The target was a Bacteroides protein containing a C-terminal domain of the large ribosomal subunit protein bL12: MFSSCSNEENVIDSDENSVEFIDQSKQFDNEDRSTYNIILVGLQNPDYKTRVMLEIKKLFMYDLKTAKYLVEQAPSFLGKTTTEASSWYVSRLVDAGAKVRLE

The starting binder was an antibody Fv: VH: EVQLVESGGGLVQPGGSLRLSCAASGFELEYDFIHWVRQAPGKGLEWVGWIVEPIKKTNYADSVKGRFTISADTSKNTAYLQMNSLRAEDTAVYYCARELYYSLDSSDDDSGPQYWGQGTLVTVSS VL: DIQMTQSPSSLSASVGDRVTITCRASQDISIELAWYQQKPGKAPKLLIYSASRLESGVPSRFSGSGSGTDFTLTISSLQPEDFATYYCQQGYDSPYTFGQGTKVEIK

Co-folded model of the target and the binder:
């Protein structure tokens, strides 16, 4: 098995499951449990189109036609993420060759 | 040292259930795609599915959809394959594997090697 | 599903021979192809990923080439330890299918 990804050490371990063990979210339920929109801005290099398309398909569970469309129509909305997963998504997409932003 | 160790294989009757474990050490299973791959005796390799915990997603081959469920317990650094409604054609050695991680800028060392466990045999018979 | 067809199914060769194994995908998979070596009773070992990238620790006599639908694994000078079954796998679209395997036997 193989996949494309960056190793962004030190960045992440705050997925939603980890937060359950620390649980202070009740006081401000919508505070920072809000999702971020993940926007594909473009490709770092045109040659990375296929790798970026396949990573988008895999991370967001799209079909190939949809992933291709989203890449070709950049800037495009890929999906939402929690704060905890956001750096994991960004790391994966950037290492595949994407330029992304969180909104 | 990175290791994956499968366990839970054995003999089970058709229609039965079995849960396999994939215990990881040397890395945090939570951050990687973990795959299950099987190999019937004397046959080739067949992809079964994967799990990735940060986004809580799984994916399955059509041959096992609805019967098999992949899960993980990050506190035990262990992935699981729950197999239900077992059939004779499910007889195989079951492997878990960590997906290869690499970057396109080929000179970096942030690529993670692919690791496989030793496998555990499931026999569905009688 | 993307079908992967390997050829030959088996071959016999002598130490020092150049061995070539092919894998054909039923559709364009770009360079999303891996090659594995498996010895009896052991788990598969990754040799090549992204069609041509050599995994760390794999001897340089192994090489991969191809893109699109046609892919080749080459062993430039066969060694006794290369007796094994070899599998290709596509990573383009789930299910991530394997070829049927090629058994390499040493004469």
């Amino acid at each position: 098995m193989f996949s494309s990804c960056s190793n962004e050490e030190n960045v992440i371990d705050s997925d939603e499951n980890s937060v359950e063990f620390i649980d202070q979210s009740k006081q401000f339920d919508n505070e920072d449990r809000s999702t971020y929109n993940i926007i594909l801005v473009g490709l770092q290099n045109p040659d990375y189109k296929t790798r970026v398309m396949l990573e988008i398909k895999k991370l967001f569970m799209y079909d190939l036609k949809t992933a291709k469309y989203l890449v070709e129509q950049a800037p495009s909305f890929l999906g939402k993420t929690t704060t905890e997963a956001s750096s994991w998504y960004v790391s994966r997409l950037v290492d595949a060759g994407a330029k992304v932003r969180l909104e | 040292e990175v290791q994956l160790v499968e366990s839970g294989g054995g003999l089970v009757q058709p229609g039965g259930s079995l849960r396999l474990s994939c215990a990881a050490s040397g890395f945090e299973l939570e951050y990687d795609f973990i795959h299950w791959v099987r190999q019937a005796p004397g046959k080739g390799l067949e992809w079964v599915g994967w799990i990735v915990e940060p986004i809580k997603k799984t994916n399955y081959a059509d041959s096992v959809k609805g019967r098999f469920t992949i899960s993980a317990d990050t506190s035990k650094n262990t992935a699981y394959l729950q197999m239900n409604s077992l059939r004779a054609e499910d007889t195989a050695v079951y492997y878990c594997a960590r997906e290869l991680y690499y970057s396109l800028d080929s000179s970096d060392d942030d690529s993670g090697p692919q690791y496989w466990g030793q496998g555990t045999l499931v026999t569905v018979s009688s | 599903d993307i079908q992967m067809t390997q050829s030959p199914s088996s071959l016999s060769a002598s130490v020092g021979d150049r061995v070539t194994i092919t894998c054909r995908a039923s559709q364009d998979i770009s360079i999303e192809l891996a090659w594995y070596q498996q010895k009896p009773g052991k788990a598969p070992k990754l040799l090549i990923y992204s069609a041509s990238r050599l995994e760390s620790g794999v001897p340089s006599r192994f090489s991969g080439s191809g893109s699109g639908t046609d892919f080749t694994l080459t062993i430039s000078s066969l060694q006794p330890e290369d007796f094994a079954t070899y599998y290709c796998q596509q990573g383009y679209d789930s299910p991530y299918t394997f070829g049927q395997g090629t058994k390499v036997e040493i004469k």

We number each chain sequentially rather than by an antibody scheme. Binder residues carry HC or LC, for heavy or light chain, and all others belong to the target. The structures and every effect on binding came from computation, not experiment.

The site was largely helical. One stretch offered Arg51, Leu54, Lys57 and Lys58, and another Trp88, Tyr89, Arg92 and Asp95. The starting design also touched the target's N-terminus. We compared each mutant with the reference, the best design up to that point.

We began with HC Phe33→Asn + LC Leu33→Arg + LC Tyr92→Ala, which was predicted to bind far more weakly than the reference. HC Phe33, in CDR-H1, had rested against Lys58, Leu59, Trp88 and Arg92, and LC Tyr92, in CDR-L3, against Leu54 and Leu64, while LC Leu33 only grazed Phe2. Losing two rings was plausibly costly, but the mutant could not be placed reliably.

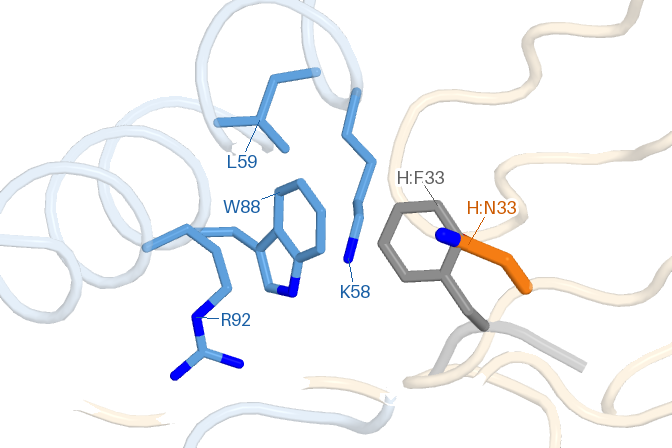
HC Phe33→Asn beside Lys58, Leu59, Trp88 and Arg92, with the old side chain gray, the new one orange and target residues blue. In every panel, a dashed line is a polar contact in that particular model; a bond that most other predictions lack is treated as absent in the text.

With HC His35→Val + HC Tyr102→Arg + LC Ser30→Leu, the modelled association deteriorated sharply. HC His35 had touched Met1, LC Ser30 had brushed Thr50, and HC Tyr102, in CDR-H3, had lain along Ser3, Ser4, Cys5 and Arg51. An arginine near Arg51 might be repelled, though without a dependable pose that remained a guess.

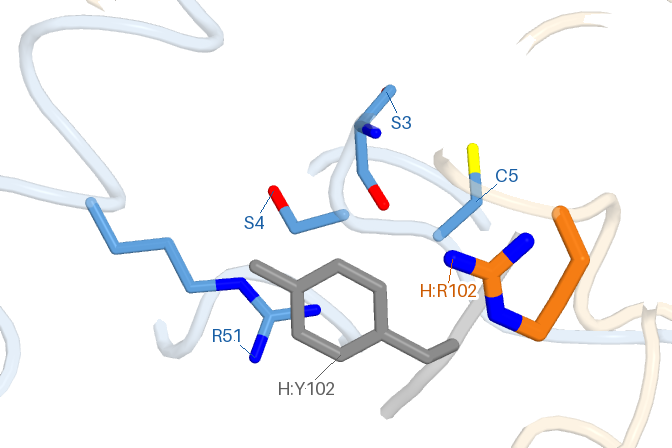
HC Tyr102→Arg, laid onto the earlier pose, near Ser3, Ser4, Cys5 and Arg51.

By the model's reckoning, HC Glu30→Lys + HC Pro54→Ile made a stronger binder, and it became the reference. HC Glu30 had lacked a steady partner, whereas the lysine formed a salt bridge with Glu84. In CDR-H2, the proline had touched only Trp88, and the isoleucine reached Glu84 and Ala85 as well. Both changes looked useful, but they came together, and the pose shifted too.

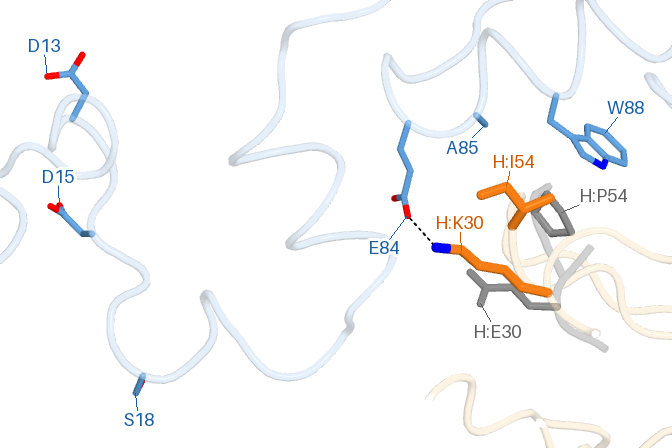
HC Glu30→Lys + HC Pro54→Ile near Glu84, Ala85 and Trp88.

Once HC Ile55→Leu + HC Tyr102→Trp were made, the predicted grip was far looser. The leucine kept the contacts with Trp88 and Tyr89, and the tryptophan gained packing and a backbone hydrogen bond with Arg51. Elsewhere, HC Ile54 lost Glu84 and LC Ile31 lost Leu54, but the contacts hardly explained so large a drop.

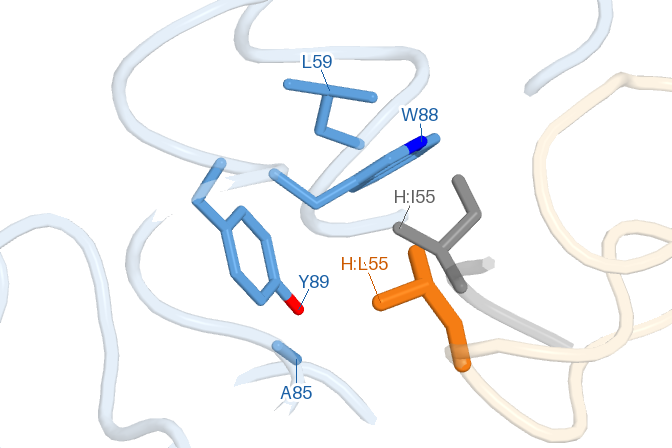
HC Ile55→Leu among Leu59, Ala85, Trp88 and Tyr89.

HC Ile54→Pro + LC Glu32→Leu also had a large predicted consequence for complex formation: a loss. It removed the isoleucine spanning Glu84, Ala85 and Trp88, along with the CDR-L1 glutamate lying against Leu54. No trustworthy pose emerged. The starting design had accommodated that proline, so the light-chain edit may have contributed.

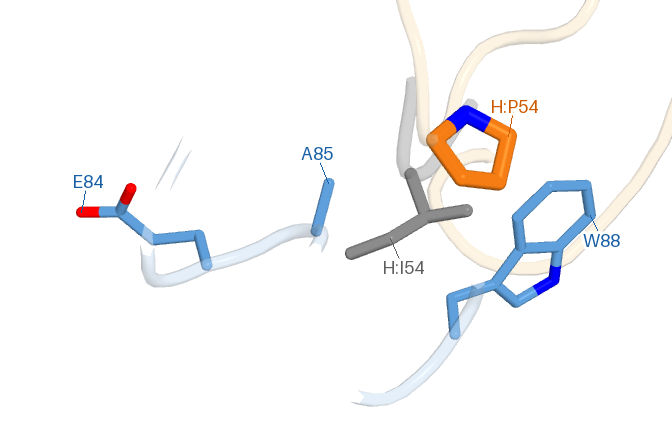
HC Ile54→Pro next to Glu84, Ala85 and Trp88.

The LC Asp93→Tyr mutant was expected to bind more weakly than the reference. This CDR-L3 aspartate had formed a salt bridge with Lys57, and the tyrosine leaned on Asp63 instead. The new packing apparently did not repay the lost charge pair.

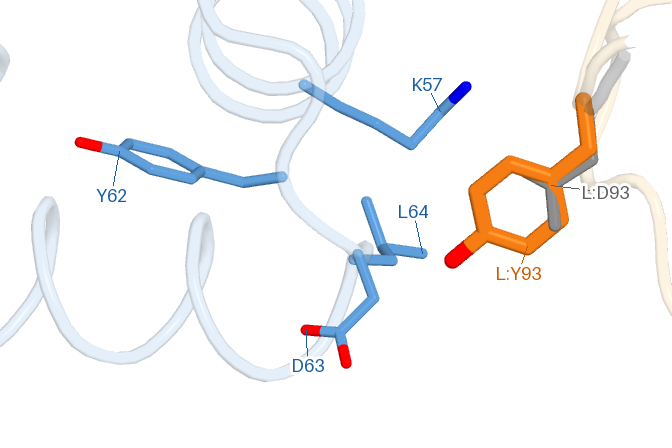
LC Asp93→Tyr near Lys57, Tyr62, Asp63 and Leu64.

With LC Tyr92→Glu, the computed association worsened. The glutamate kept the backbone hydrogen bond to Lys57 and formed a salt bridge with it, but the ring's packing on Lys57 and Leu64 disappeared. The pose shifted, and LC Asp93 lost its own bridge to Lys57. In effect, a second acid seemed to take over an existing interaction at the cost of nonpolar contact.

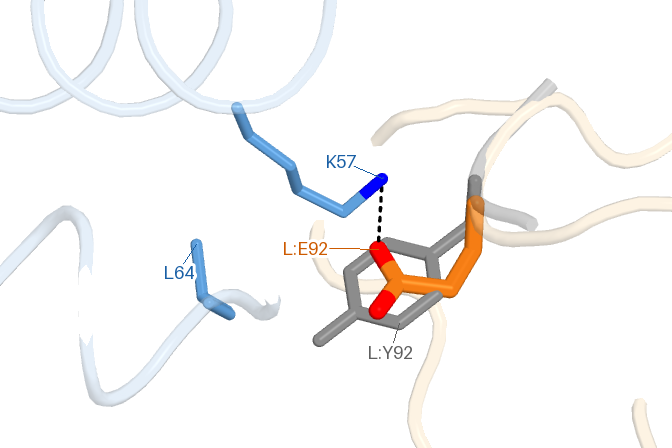
LC Tyr92→Glu beside Lys57 and Leu64, with the old binder laid onto the new pose.

The model judged HC Phe33→Asn, now on its own, a far weaker binder. The ring had fitted among Lys58, Trp88 and Arg92, while the asparagine scarcely reached the two basic residues. Lysine and arginine have long nonpolar stems and can engage an aromatic face, which a small amide presumably could not replace.

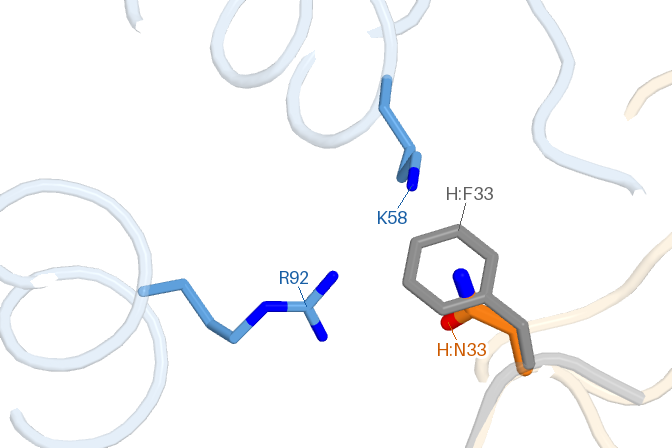
HC Phe33→Asn near Lys58 and Arg92, with the old binder laid onto the new pose.

After HC Phe33→Met + LC Tyr92→Ile, the modelled hold was much looser, and the pose uncertain. These edits removed the rings facing Lys58, Trp88 and Arg92 on one side, and Lys57 and Leu64 on the other. Both replacements were hydrophobic, suggesting that at least one position also needed a ring's shape.

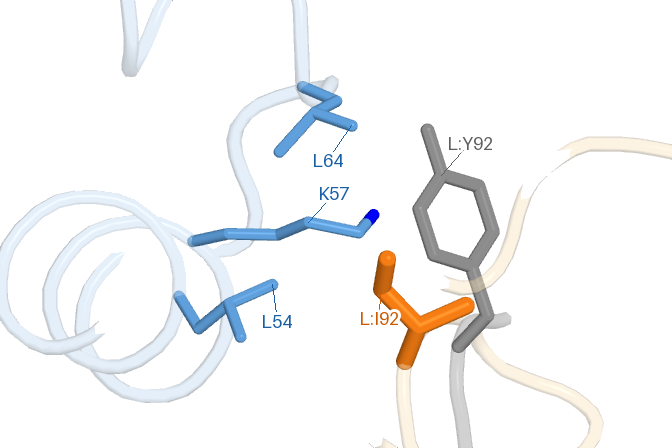
LC Tyr92→Ile near Leu54, Lys57 and Leu64.

For HC Ile55→Ala, the predicted consequence was a gain, and this mutant became the reference. The alanine still touched Trp88 and Tyr89. As the pose shifted, HC Phe33 regained Leu59, HC Asn59 met Met61, and HC Glu99 recovered a salt bridge with Arg92, although the light chain gave up some contacts. Less bulk in CDR-H2 may have let the heavy chain settle better.

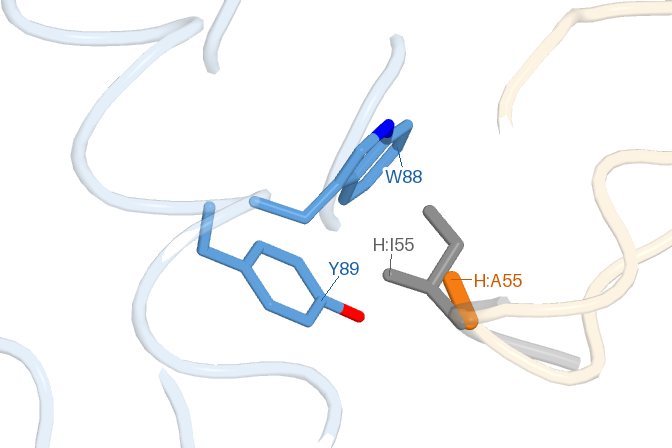
HC Ile55→Ala against Trp88 and Tyr89, with the old binder laid onto the new pose.

HC Lys56→Gly + HC Tyr102→Leu was predicted to bind on par with the reference, and we did not keep it. Neither residue at HC 56 had a steady target contact. HC Tyr102 by now only skimmed Arg51, and the leucine was similarly peripheral, so there was probably little to lose.

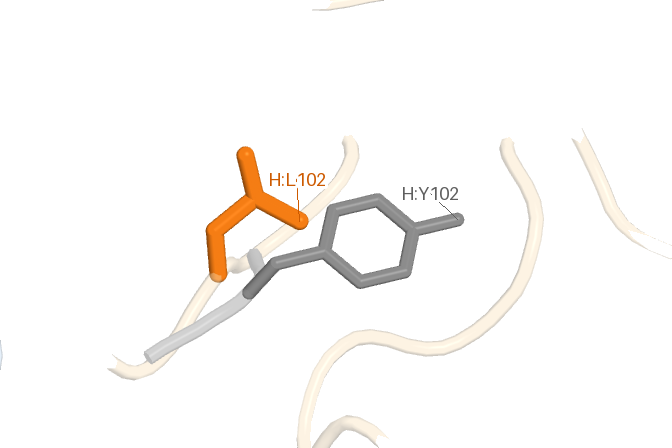
HC Tyr102→Leu, with the old binder laid onto the new pose and no target residue close enough to draw.

With HC Tyr101→Trp, the association weakened in the model. This CDR-H3 tyrosine had touched Cys5, Arg92 and Asp95, but the tryptophan kept only Arg92. The pose moved, and despite some new contacts, the HC Glu99 bridge to Arg92 and the packing on Met61 were lost. The larger ring seemed a poorer fit.

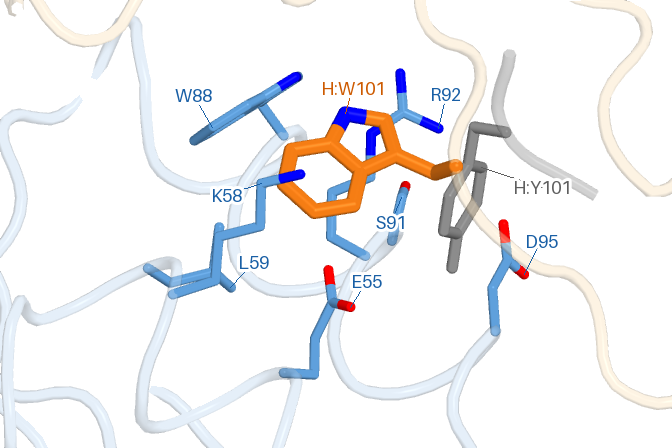
HC Tyr101→Trp amid Lys58, Trp88, Arg92 and Asp95.

By the model's estimate, HC Ala97→Val + HC Glu99→Met + LC Tyr92→Gln bound far more weakly. HC Ala97 had touched Phe2, and HC Glu99 had bridged Lys58 and Arg92, yet neither replacement held a steady contact. The glutamine met Lys57 instead of Leu54 and Leu64, and the binder sat differently. Removing an acid between two positive charges was a likely cause, though not an isolated one.

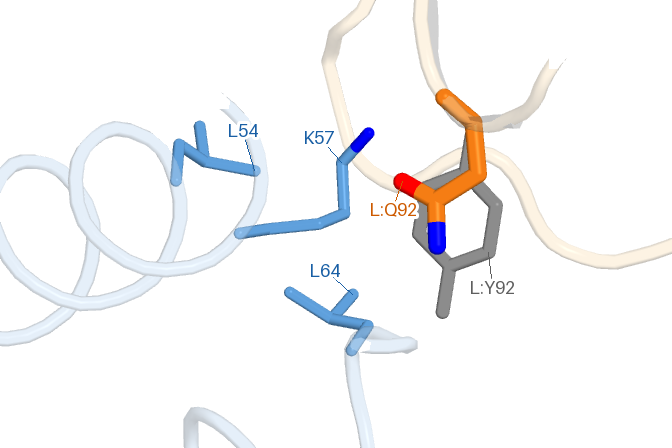
LC Tyr92→Gln near Leu54, Lys57 and Leu64, with the old binder laid onto the new pose.

Once HC Tyr101→Leu + HC Leu104→Lys were in place, the computed grip loosened. The new leucine hardly reached Arg92 and Asp95. Further along CDR-H3, the lysine kept Tyr48 and the backbone hydrogen bond with Asp95 and added Gln44, but lost packing on Arg51, Asp95 and Ala96. Either edit could have been responsible.

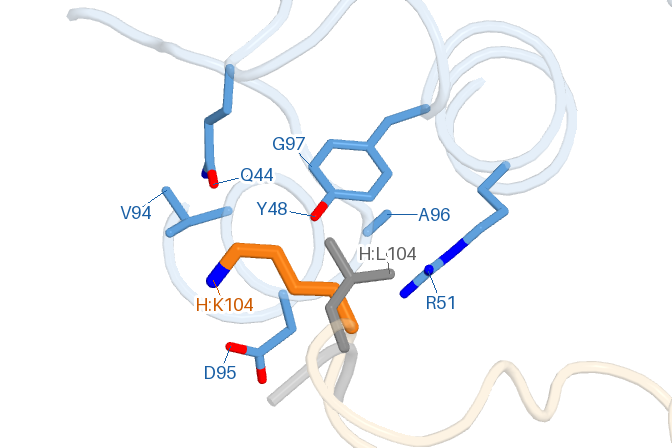
HC Leu104→Lys near Gln44, Tyr48, Arg51, Asp95 and Ala96.

For HC Lys56→Gly + HC Leu104→Lys + LC Tyr92→Phe, the prediction was a gain, giving a new reference. With HC Tyr101 present and the pose shifted, the lysine kept all of the leucine's contacts, reached Gly97 and hydrogen-bonded to Gln44. Its stem apparently did the leucine's job while its tip added a polar contact. LC Phe92 stayed on Leu54 and Leu64, and HC Gly56 had no steady partner. No single edit could take the credit, but the result suggested that losing HC Tyr101 had hurt the previous mutant.

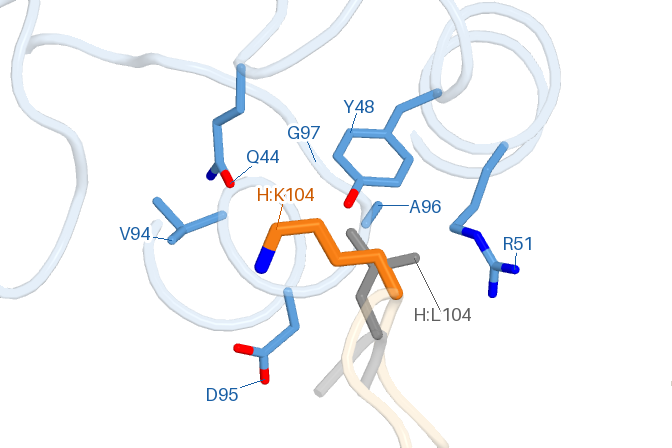
HC Leu104→Lys alongside Gln44, Tyr48, Arg51, Asp95, Ala96 and Gly97.

That mutant was the best overall, with a confidently modelled interface and far better predicted binding than the start. It carried HC Glu30→Lys + HC Pro54→Ile + HC Ile55→Ala + HC Lys56→Gly + HC Leu104→Lys + LC Tyr92→Phe.

Its sequence was: VH: EVQLVESGGGLVQPGGSLRLSCAASGFELKYDFIHWVRQAPGKGLEWVGWIVEIAGKTNYADSVKGRFTISADTSKNTAYLQMNSLRAEDTAVYYCARELYYSKDSSDDDSGPQYWGQGTLVTVSS VL: DIQMTQSPSSLSASVGDRVTITCRASQDISIELAWYQQKPGKAPKLLIYSASRLESGVPSRFSGSGSGTDFTLTISSLQPEDFATYYCQQGFDSPYTFGQGTKVEIK

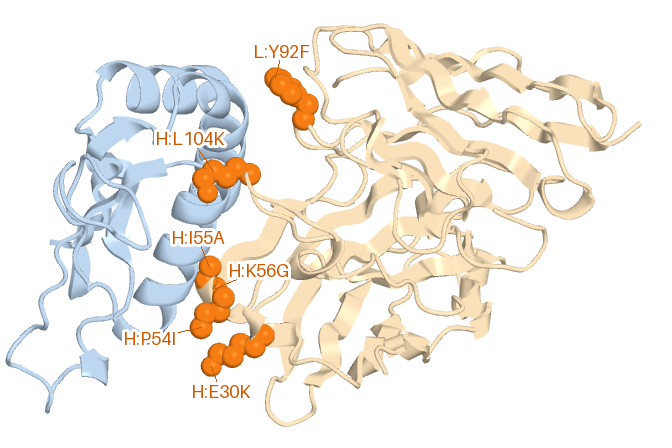
The whole final complex, with the target pale blue, the binder pale orange and side chains that differ from the start as orange spheres.

So what did this target want? The predictions favored rings in three places: phenylalanine at HC 33 among Lys58, Trp88 and Arg92, tyrosine at HC 101 against Arg92 and Asp95, and phenylalanine or tyrosine at LC 92 over Leu54 and Leu64. They favored matched charges, with LC Asp93 facing Lys57 and, on evidence from combined edits, HC Glu99 between Lys58 and Arg92 and HC Lys30 by Glu84.

Against Trp88, they preferred a small residue at HC 55, alongside isoleucine at HC 54. At HC 104, a long side chain lay between Tyr48 and Asp95, and lysine served in the best design. The changes to avoid, by these predictions, were stripping out the three rings, enlarging HC 101 to tryptophan, removing the paired acids, or adding a second acid to compete for Lys57.